Q: A tryptophan on a helix near the start of the target marks one end of this site. The target is a bacterial GmrSD restriction endonucleases N-terminal domain-containing protein, and the binder is a 65-residue minibinder.

Target sequence: MGLSQEIEKWRKEIQSDRLSMSIGELEGIYERNEINIHPKFQRVLRWTTSQKSKLIESILLRIPLPPIFVAQDSNGTWDVVDGAQRLGTIFEFLGILKDERGLVRPPLALEESTLLPSLAGCSFDTGETKFPLPERLDFRRSRLEAISELAA

Starting binder: SSSDKLFELIARRAAYSASQNFKAKGKKNSDDFKKYLLDLFDFLQEKFGKKLSDEKIKEIIKEFQ

Modelled complex:
């Protein structure tokens, strides 16, 4: 009946795998169809361009983000339970996000943000105003936390 | 059982995260939020091979709406 015993019991029952992954690694597993963000959940929660730009700003500034939460199936692929808008935004900015029909969406062009007004009109690597190579490398090397649970 | 309680915790964590996302959009108390949670719970039940009772589903939706 004690608190310590209750904590110990649930720590043994809750065996989540916590992973630190770079945006470059996430880009790769998305392109290989090893992570599913399930576009139908994104349709309902679609962020504005301003919200998406604030996320990109947070990544550039190393402001901590909540972990993404995934279900890992028996073949090792991931289904996103929480974080679909964050990942969708990252993939849209990278120019690799697919819609429900499997067509790649236009790359995200950023809006002015609170702390980085020079983001206005920037794209990752397309168009007239794009990130220079050092910023593209830095972005891909930025890390996100993932929490993985084995699915049935 | 312990695995049923763990599944309920997973569902509550996912619902909490969804509620924060809808709150940021000013849509926390909306039909879209309820529909999102119902779809989310169907997805989780399929993936984890577990069930939430209708009473539990209503409880969680009410808690985070």
């Amino acid at each position: 009946m004690g608190l310590s015993q209750e904590i110990e019991k649930w720590r043994k029952e809750i065996q989540s795998d916590r992973l630190s992954m770079s945006i470059g690694e996430l880009e790769g597993i998305y392109e290989r169809n090893e992570i599913n963000i399930h576009p139908k959940f994104q349709r309902v929660l679609r962020w504005t361009t301003s919200q998406k730009s604030k996320l990109i700003e947070s990544i550039l500034l190393r402001i901590p983000l909540p972990p993404i939460f995934v279900a890992q199936d028996s073949n090792g692929t991931w289904d996103v339970v929480d974080g679909a808008q964050r990942l969708g935004t990252i993939f849209e900015f990278l120019g690799i996000l697919k819609d429900e029909r499997g067509l790649v969406r236009p790359p995200l062009a950023l809006e002015e943000s609170t702390l980085l007004p020079s983001l206005a009109g920037c794209s990752f690597d397309t168009g007239e105003t794009k990130f220079p190579l050092p910023e593209r490398l830095d972005f891909r090397r930025s890390r996100l936390e993932a929490i993985s649970e084995l699915a049935a | 059982s312990s695995s049923d309680k763990l599944f309920e915790l997973i569902a509550r964590r996912a619902a909490y995260s969804a509620s924060q996302n809808f709150k940021a959009k000013g849509k926390k108390n909306s039909d879209d939020f309820k529909k999102y949670l119902l779809d989310l719970f169907d997805f989780l039940q399929e993936k984890f091979g577990k069930k939430l009772s209708d009473e539990k589903i209503k409880e969680i939706i009410k808690e985070f709406q």

How do they meet?

A: Binder helix 1 runs past the target's Trp10, Ile14, Phe69 and Asp82, while helix 2 meets its Phe41, Asp79 and Val81. All structures and binding outcomes here are computed, not measured.

Q: What do the binder edits S2A and K47E do?

A: Predicted binding is weaker, and the variant has no reliable placement. Ser2 only grazes the target, but Lys47 in helix 2 forms a salt bridge with target Asp79. Glutamate there would put two negative charges together, a likely cause, though the pair leaves this unproven.

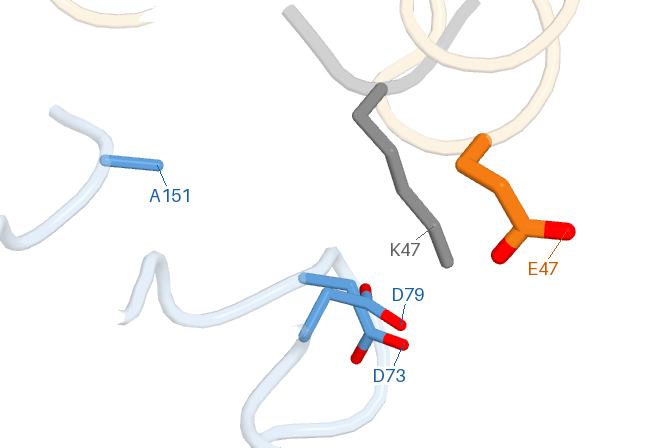
K47E near target Asp73, Asp79 and Ala151, with the old side chain gray, the new one orange and target residues blue. These views use one predicted model apiece and draw its polar contacts as dashes; the description keeps to bonds found in a majority of the models.

Q: And K25I with L40I?

A: Predicted binding is about the same, so the parent sequence, the best so far, stays. Ile25 keeps contact with target Leu45 but cannot make lysine's hydrogen bond to the target's Arg46 backbone. In helix 2, Ile40 rests against target Phe41, which leucine only brushes. Loss and gain may cancel.

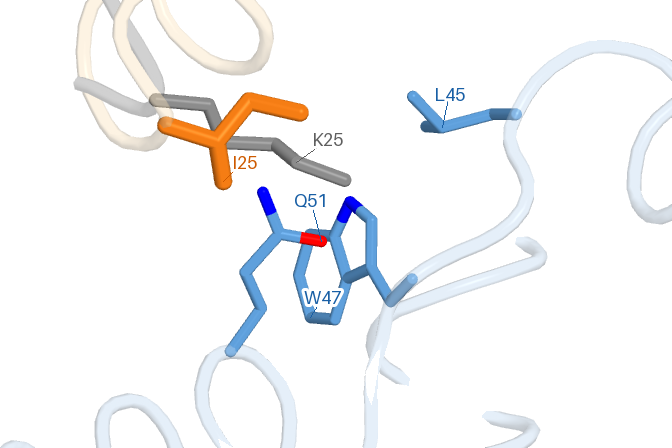
K25I near target Leu45, Trp47 and Gln51, with the old binder laid onto the new pose.

Q: What about L6M?

A: It leaves predicted binding essentially unchanged and is not kept. Methionine lies against target Ile14 just as leucine does, so one flexible hydrocarbon-rich chain seems to stand in for another.

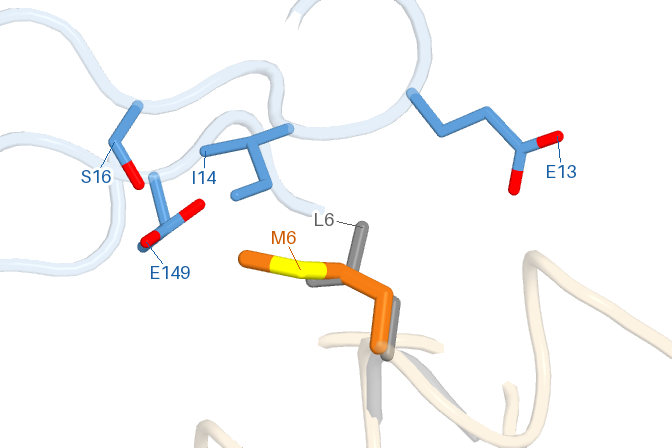
L6M beside target Glu13, Ile14 and Glu149.

Q: How does K25R fare with K47E?

A: The pair gives weaker predicted binding and no dependable pose. Arginine preserves the charge at 25, whereas Glu47 removes the positive partner of target Asp79. Both steps containing K47E lose ground, which points toward it without isolating it.

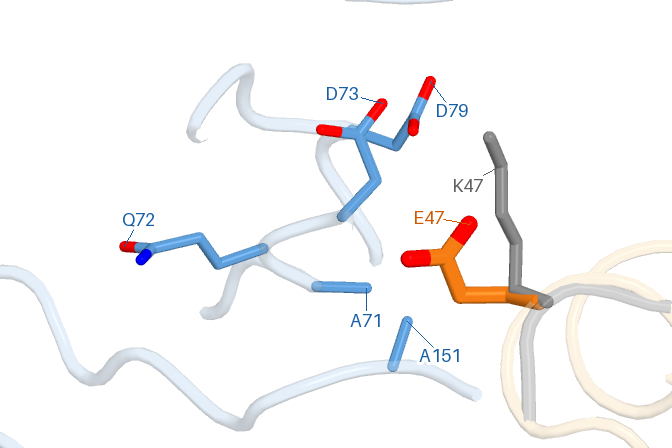
K47E near target Asp73 and Asp79, with the variant laid onto the earlier design's pose.

Q: What happens with L6K?

A: Predicted binding is stronger, and this becomes the parent sequence. Lysine's long stem retains leucine's contact with target Ile14, while its amino group adds a hydrogen bond to the target's Gln15 backbone and a salt bridge with its Glu149. Serving both nonpolar and polar neighbors probably explains the gain.

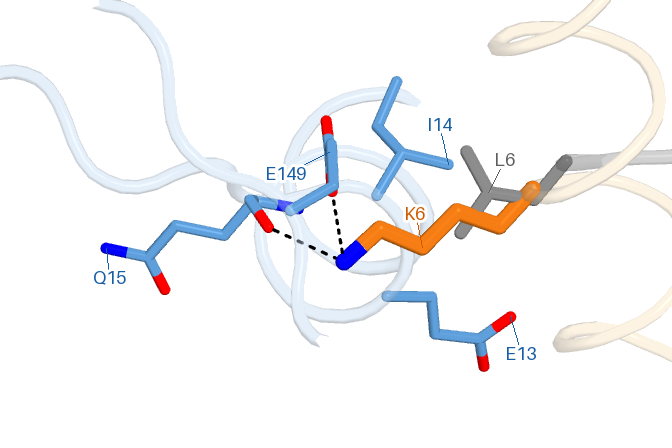
L6K among target Ile14, Gln15 and Glu149.

Q: And Y36K, in helix 2?

A: This step makes predicted binding weaker. Tyr36 lies against target Phe41 and Leu45, and lysine keeps only Leu45. A narrow charged chain is presumably a poor substitute for a ring beside another ring.

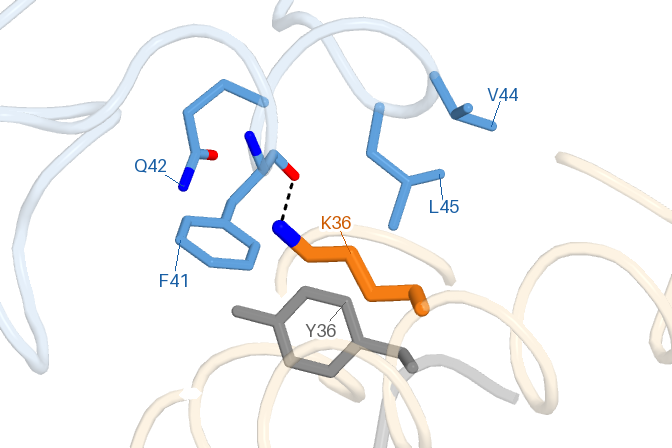
Y36K near target Phe41 and Leu45.

Q: What comes of N21T with F48M?

A: Predicted binding is much weaker, with no trustworthy pose. In the parent sequence, Asn21 touches target Leu45, and Phe48 sits among the target's Ala71, Glu149, Leu150 and Ala151. Methionine may fill that patch less well than a rigid ring, but threonine could also contribute.

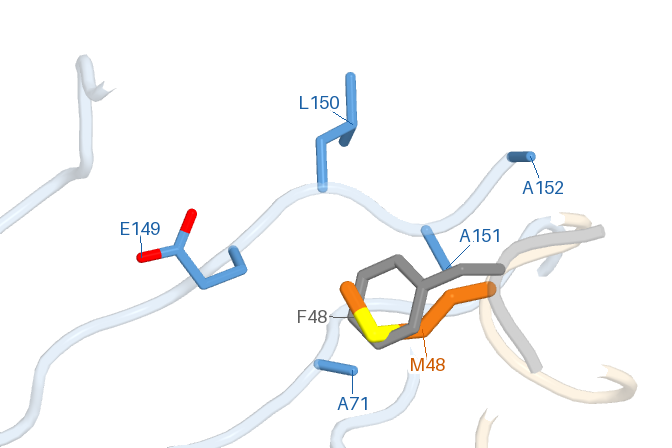
F48M beside target Ala71, Glu149, Leu150 and Ala151.

Q: And I10L with L40S?

A: These give far weaker predicted binding, and the binder cannot be placed with confidence. Ile10 normally meets target Phe69 and Glu149, and Leu40 meets target Phe41. One edit reshapes a hydrophobic contact and the other replaces one with a small polar group, so either could matter.

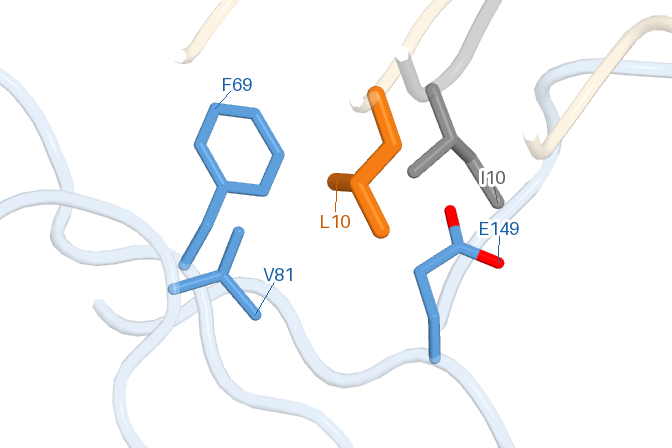
I10L near target Phe69, Val81 and Glu149.

Q: What about K6L with K25I?

A: Predicted binding comes out weaker. Leu6 still touches target Ile14 but gives up the bonds to target Gln15 and Glu149. Ile25 trades a hydrogen bond to the target's Arg46 backbone for contact with its Leu45. Undoing L6K could be explanation enough.

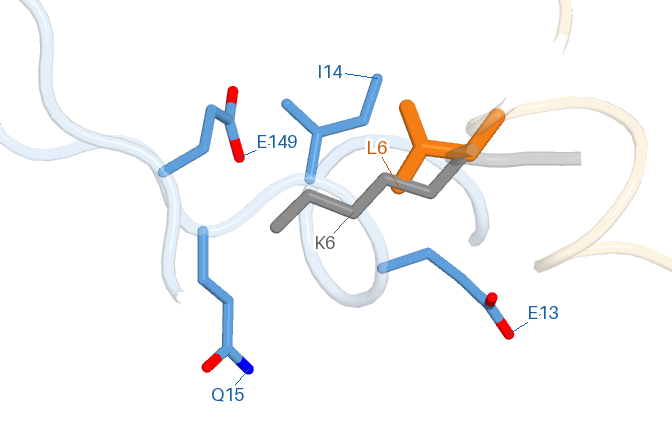
K6L beside target Ile14, Gln15 and Glu149.

Q: How do S17H and L40A fare?

A: Much weaker binding is predicted, and no pose is credible. The small Ser17 hydrogen-bonds to target Asp82, where histidine may be too bulky. Alanine at 40 removes most of the side chain that meets target Phe41. Their separate effects are unknown.

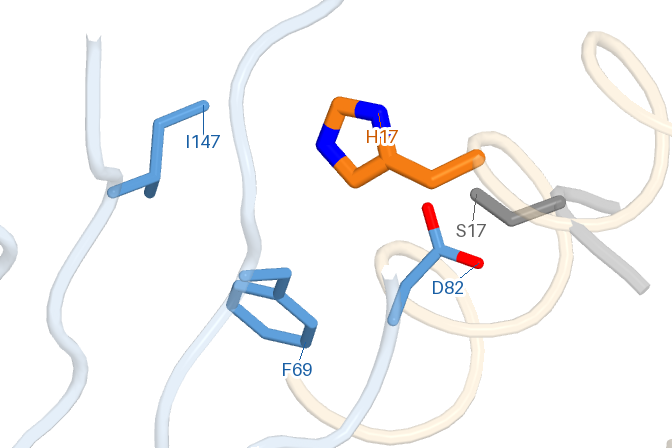
S17H near target Phe69, Asp82 and Ile147.

Q: What does K6W do?

A: It leads to weaker predicted binding. Tryptophan reaches target Ile14 but, like leucine and methionine, lacks lysine's links to target Gln15 and Glu149. Extra bulk apparently does not replace the charged tip.

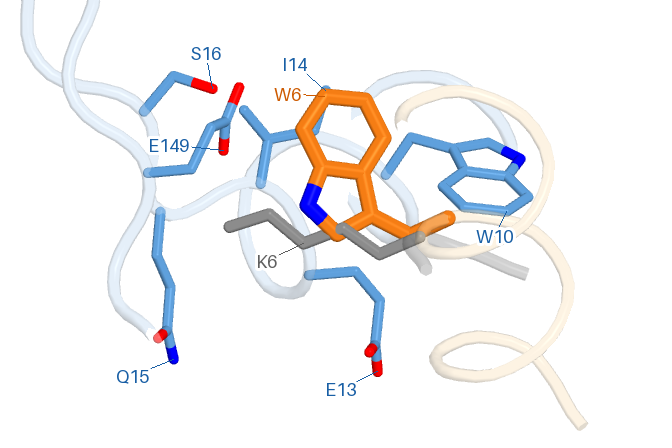
K6W near target Trp10, Ile14, Gln15 and Glu149.

Q: And K5L with K25E?

A: Predicted binding is stronger, and both edits enter the parent sequence. Leu5 takes over lysine's contact with target Trp10, offering a hydrophobic partner for the ring. Glu25 exchanges the hydrogen bond to the target's Arg46 backbone for a salt bridge with its Arg43, and binder Asn21 gains a hydrogen bond to target Asp82. Either edit could be responsible.

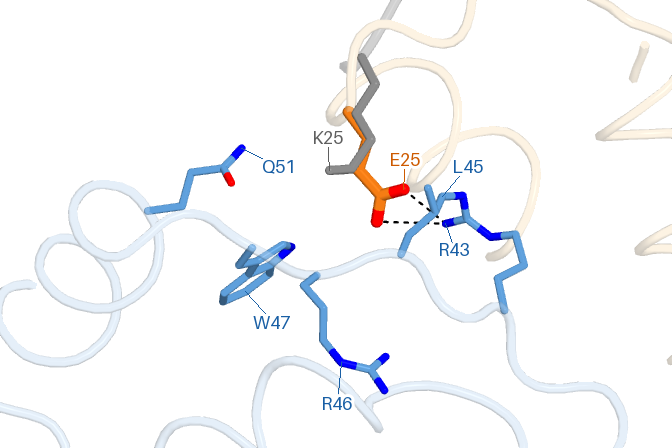
K25E near target Arg43, Leu45 and Arg46.

Q: What follows from N21S with D42E?

A: Weaker predicted binding follows. Serine hydrogen-bonds to target Arg43 in place of asparagine's bond to target Asp82, while position 42 makes no lasting target contact with either side chain. Losing the Asp82 bond may matter, though an indirect effect of Glu42 is possible.

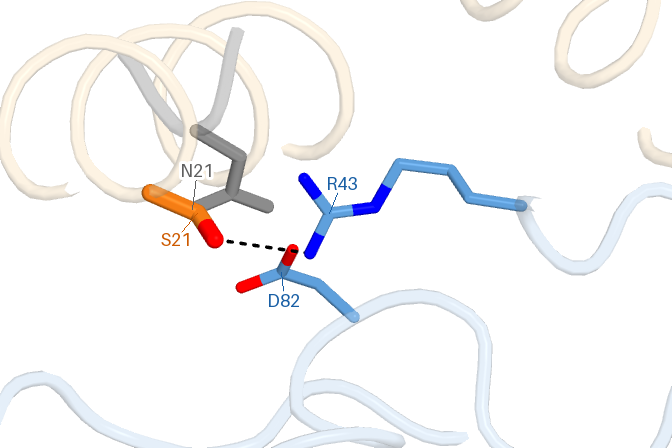
N21S near target Arg43 and Asp82.

Q: What about F43L?

A: Predicted binding is weaker. Phe43 in helix 2 spans target Pro39, Phe41 and Asp79, whereas leucine meets the target's His38 and Phe41. Binder Lys47 also loses a salt bridge with target Asp73, and binder Lys6 its bond to target Gln15. The smaller side chain seems to fit this pose less well.

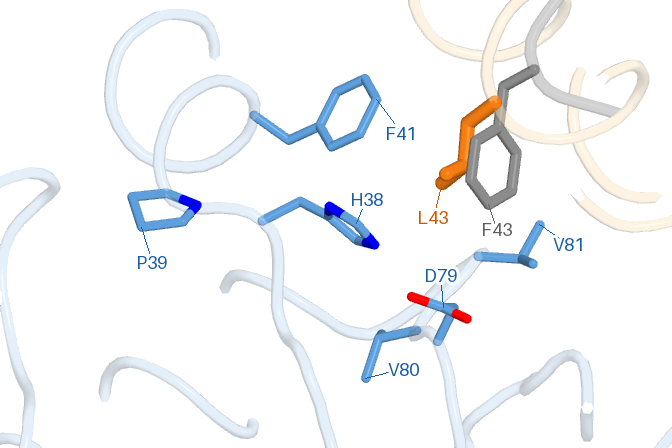
F43L among target His38, Pro39, Phe41 and Asp79.

Q: And N21S together with F43L?

A: Predicted binding is stronger, making this the parent sequence. The binder shifts, and Ser21 hydrogen-bonds to target Arg86 as well as Asp82, asparagine's partner. Leu43 leaves the target's Pro39 and Asp79 to sit against its His38, Phe41 and Val81. Binder Lys6 lets go of target Ile14 and Gln15, while binder Arg13 bonds to the Ile14 backbone. Each edit appeared in a losing step, so the two smaller side chains may allow this seating only together.

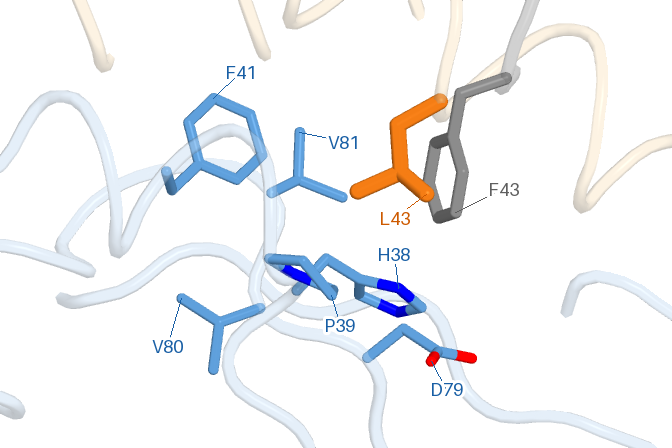
F43L near target His38, Phe41 and Val81.

Q: What about S21D with L40E?

A: Predicted binding is far weaker, and the pose moves again. Asp21 touches target Leu45 but loses serine's bonds to target Asp82 and Arg86. Glu40 leaves target Val81 and hydrogen-bonds to target His38. Repulsion from Asp82 and the loss of a hydrophobic contact are both plausible causes.

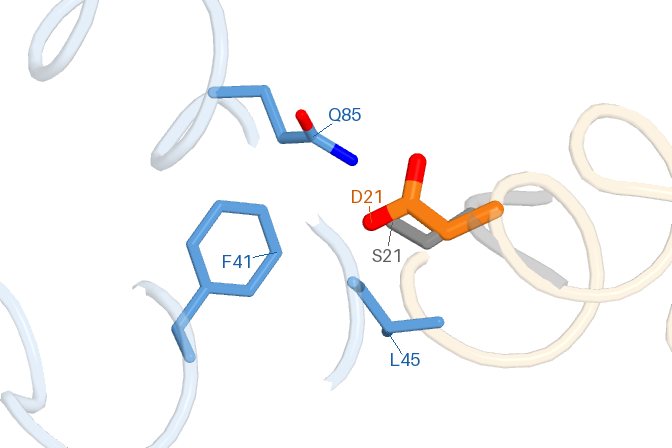
S21D near target Phe41, Leu45 and Gln85, with the old binder laid onto the new pose.

Q: Which design is best overall?

A: The one carrying K5L, L6K, N21S, K25E and F43L. Its predicted binding is far stronger than that of the starting binder, and its interface is modelled with confidence.

Final binder: SSSDLKFELIARRAAYSASQSFKAEGKKNSDDFKKYLLDLFDLLQEKFGKKLSDEKIKEIIKEFQ

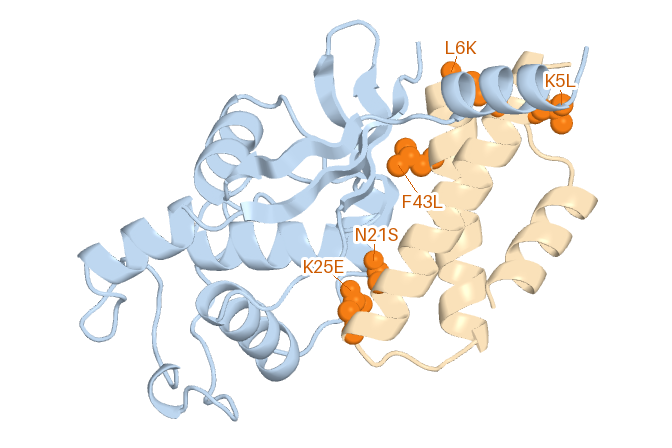
The whole final complex, with the target pale blue, the binder pale orange and side chains that differ from the start as orange spheres.

Q: What does this target want from a binder?

A: The predictions favor a hydrophobic core with well-placed polar partners. On helix 1, binder Leu5 and Leu9 cover target Trp10, and Ala14 meets target Phe69. On helix 2, binder Leu40, Leu43 and Leu44 gather around target Val81, Tyr36 lies against target Phe41, and Phe48 fills the patch by target Ala71 and Leu150.

Small hydroxyl side chains at binder positions 17 and 21 suit target Asp82, with Ser21 favored alongside Leu43. Positive charges suit the other acids: binder Lys47 pairs with target Asp79, and binder Arg13 with target Glu149. Lysine is preferred at 6 in the earlier pose, though its contacts fade after the shift. Likewise, binder Glu25 ends up against target Trp47 instead of Arg43.

The predictions disfavor lysine at 36 and leucine at 43 alone. On the less certain evidence of paired edits, they also disfavor acids at 21 or 47, histidine at 17, methionine at 48, and small or charged side chains at 40.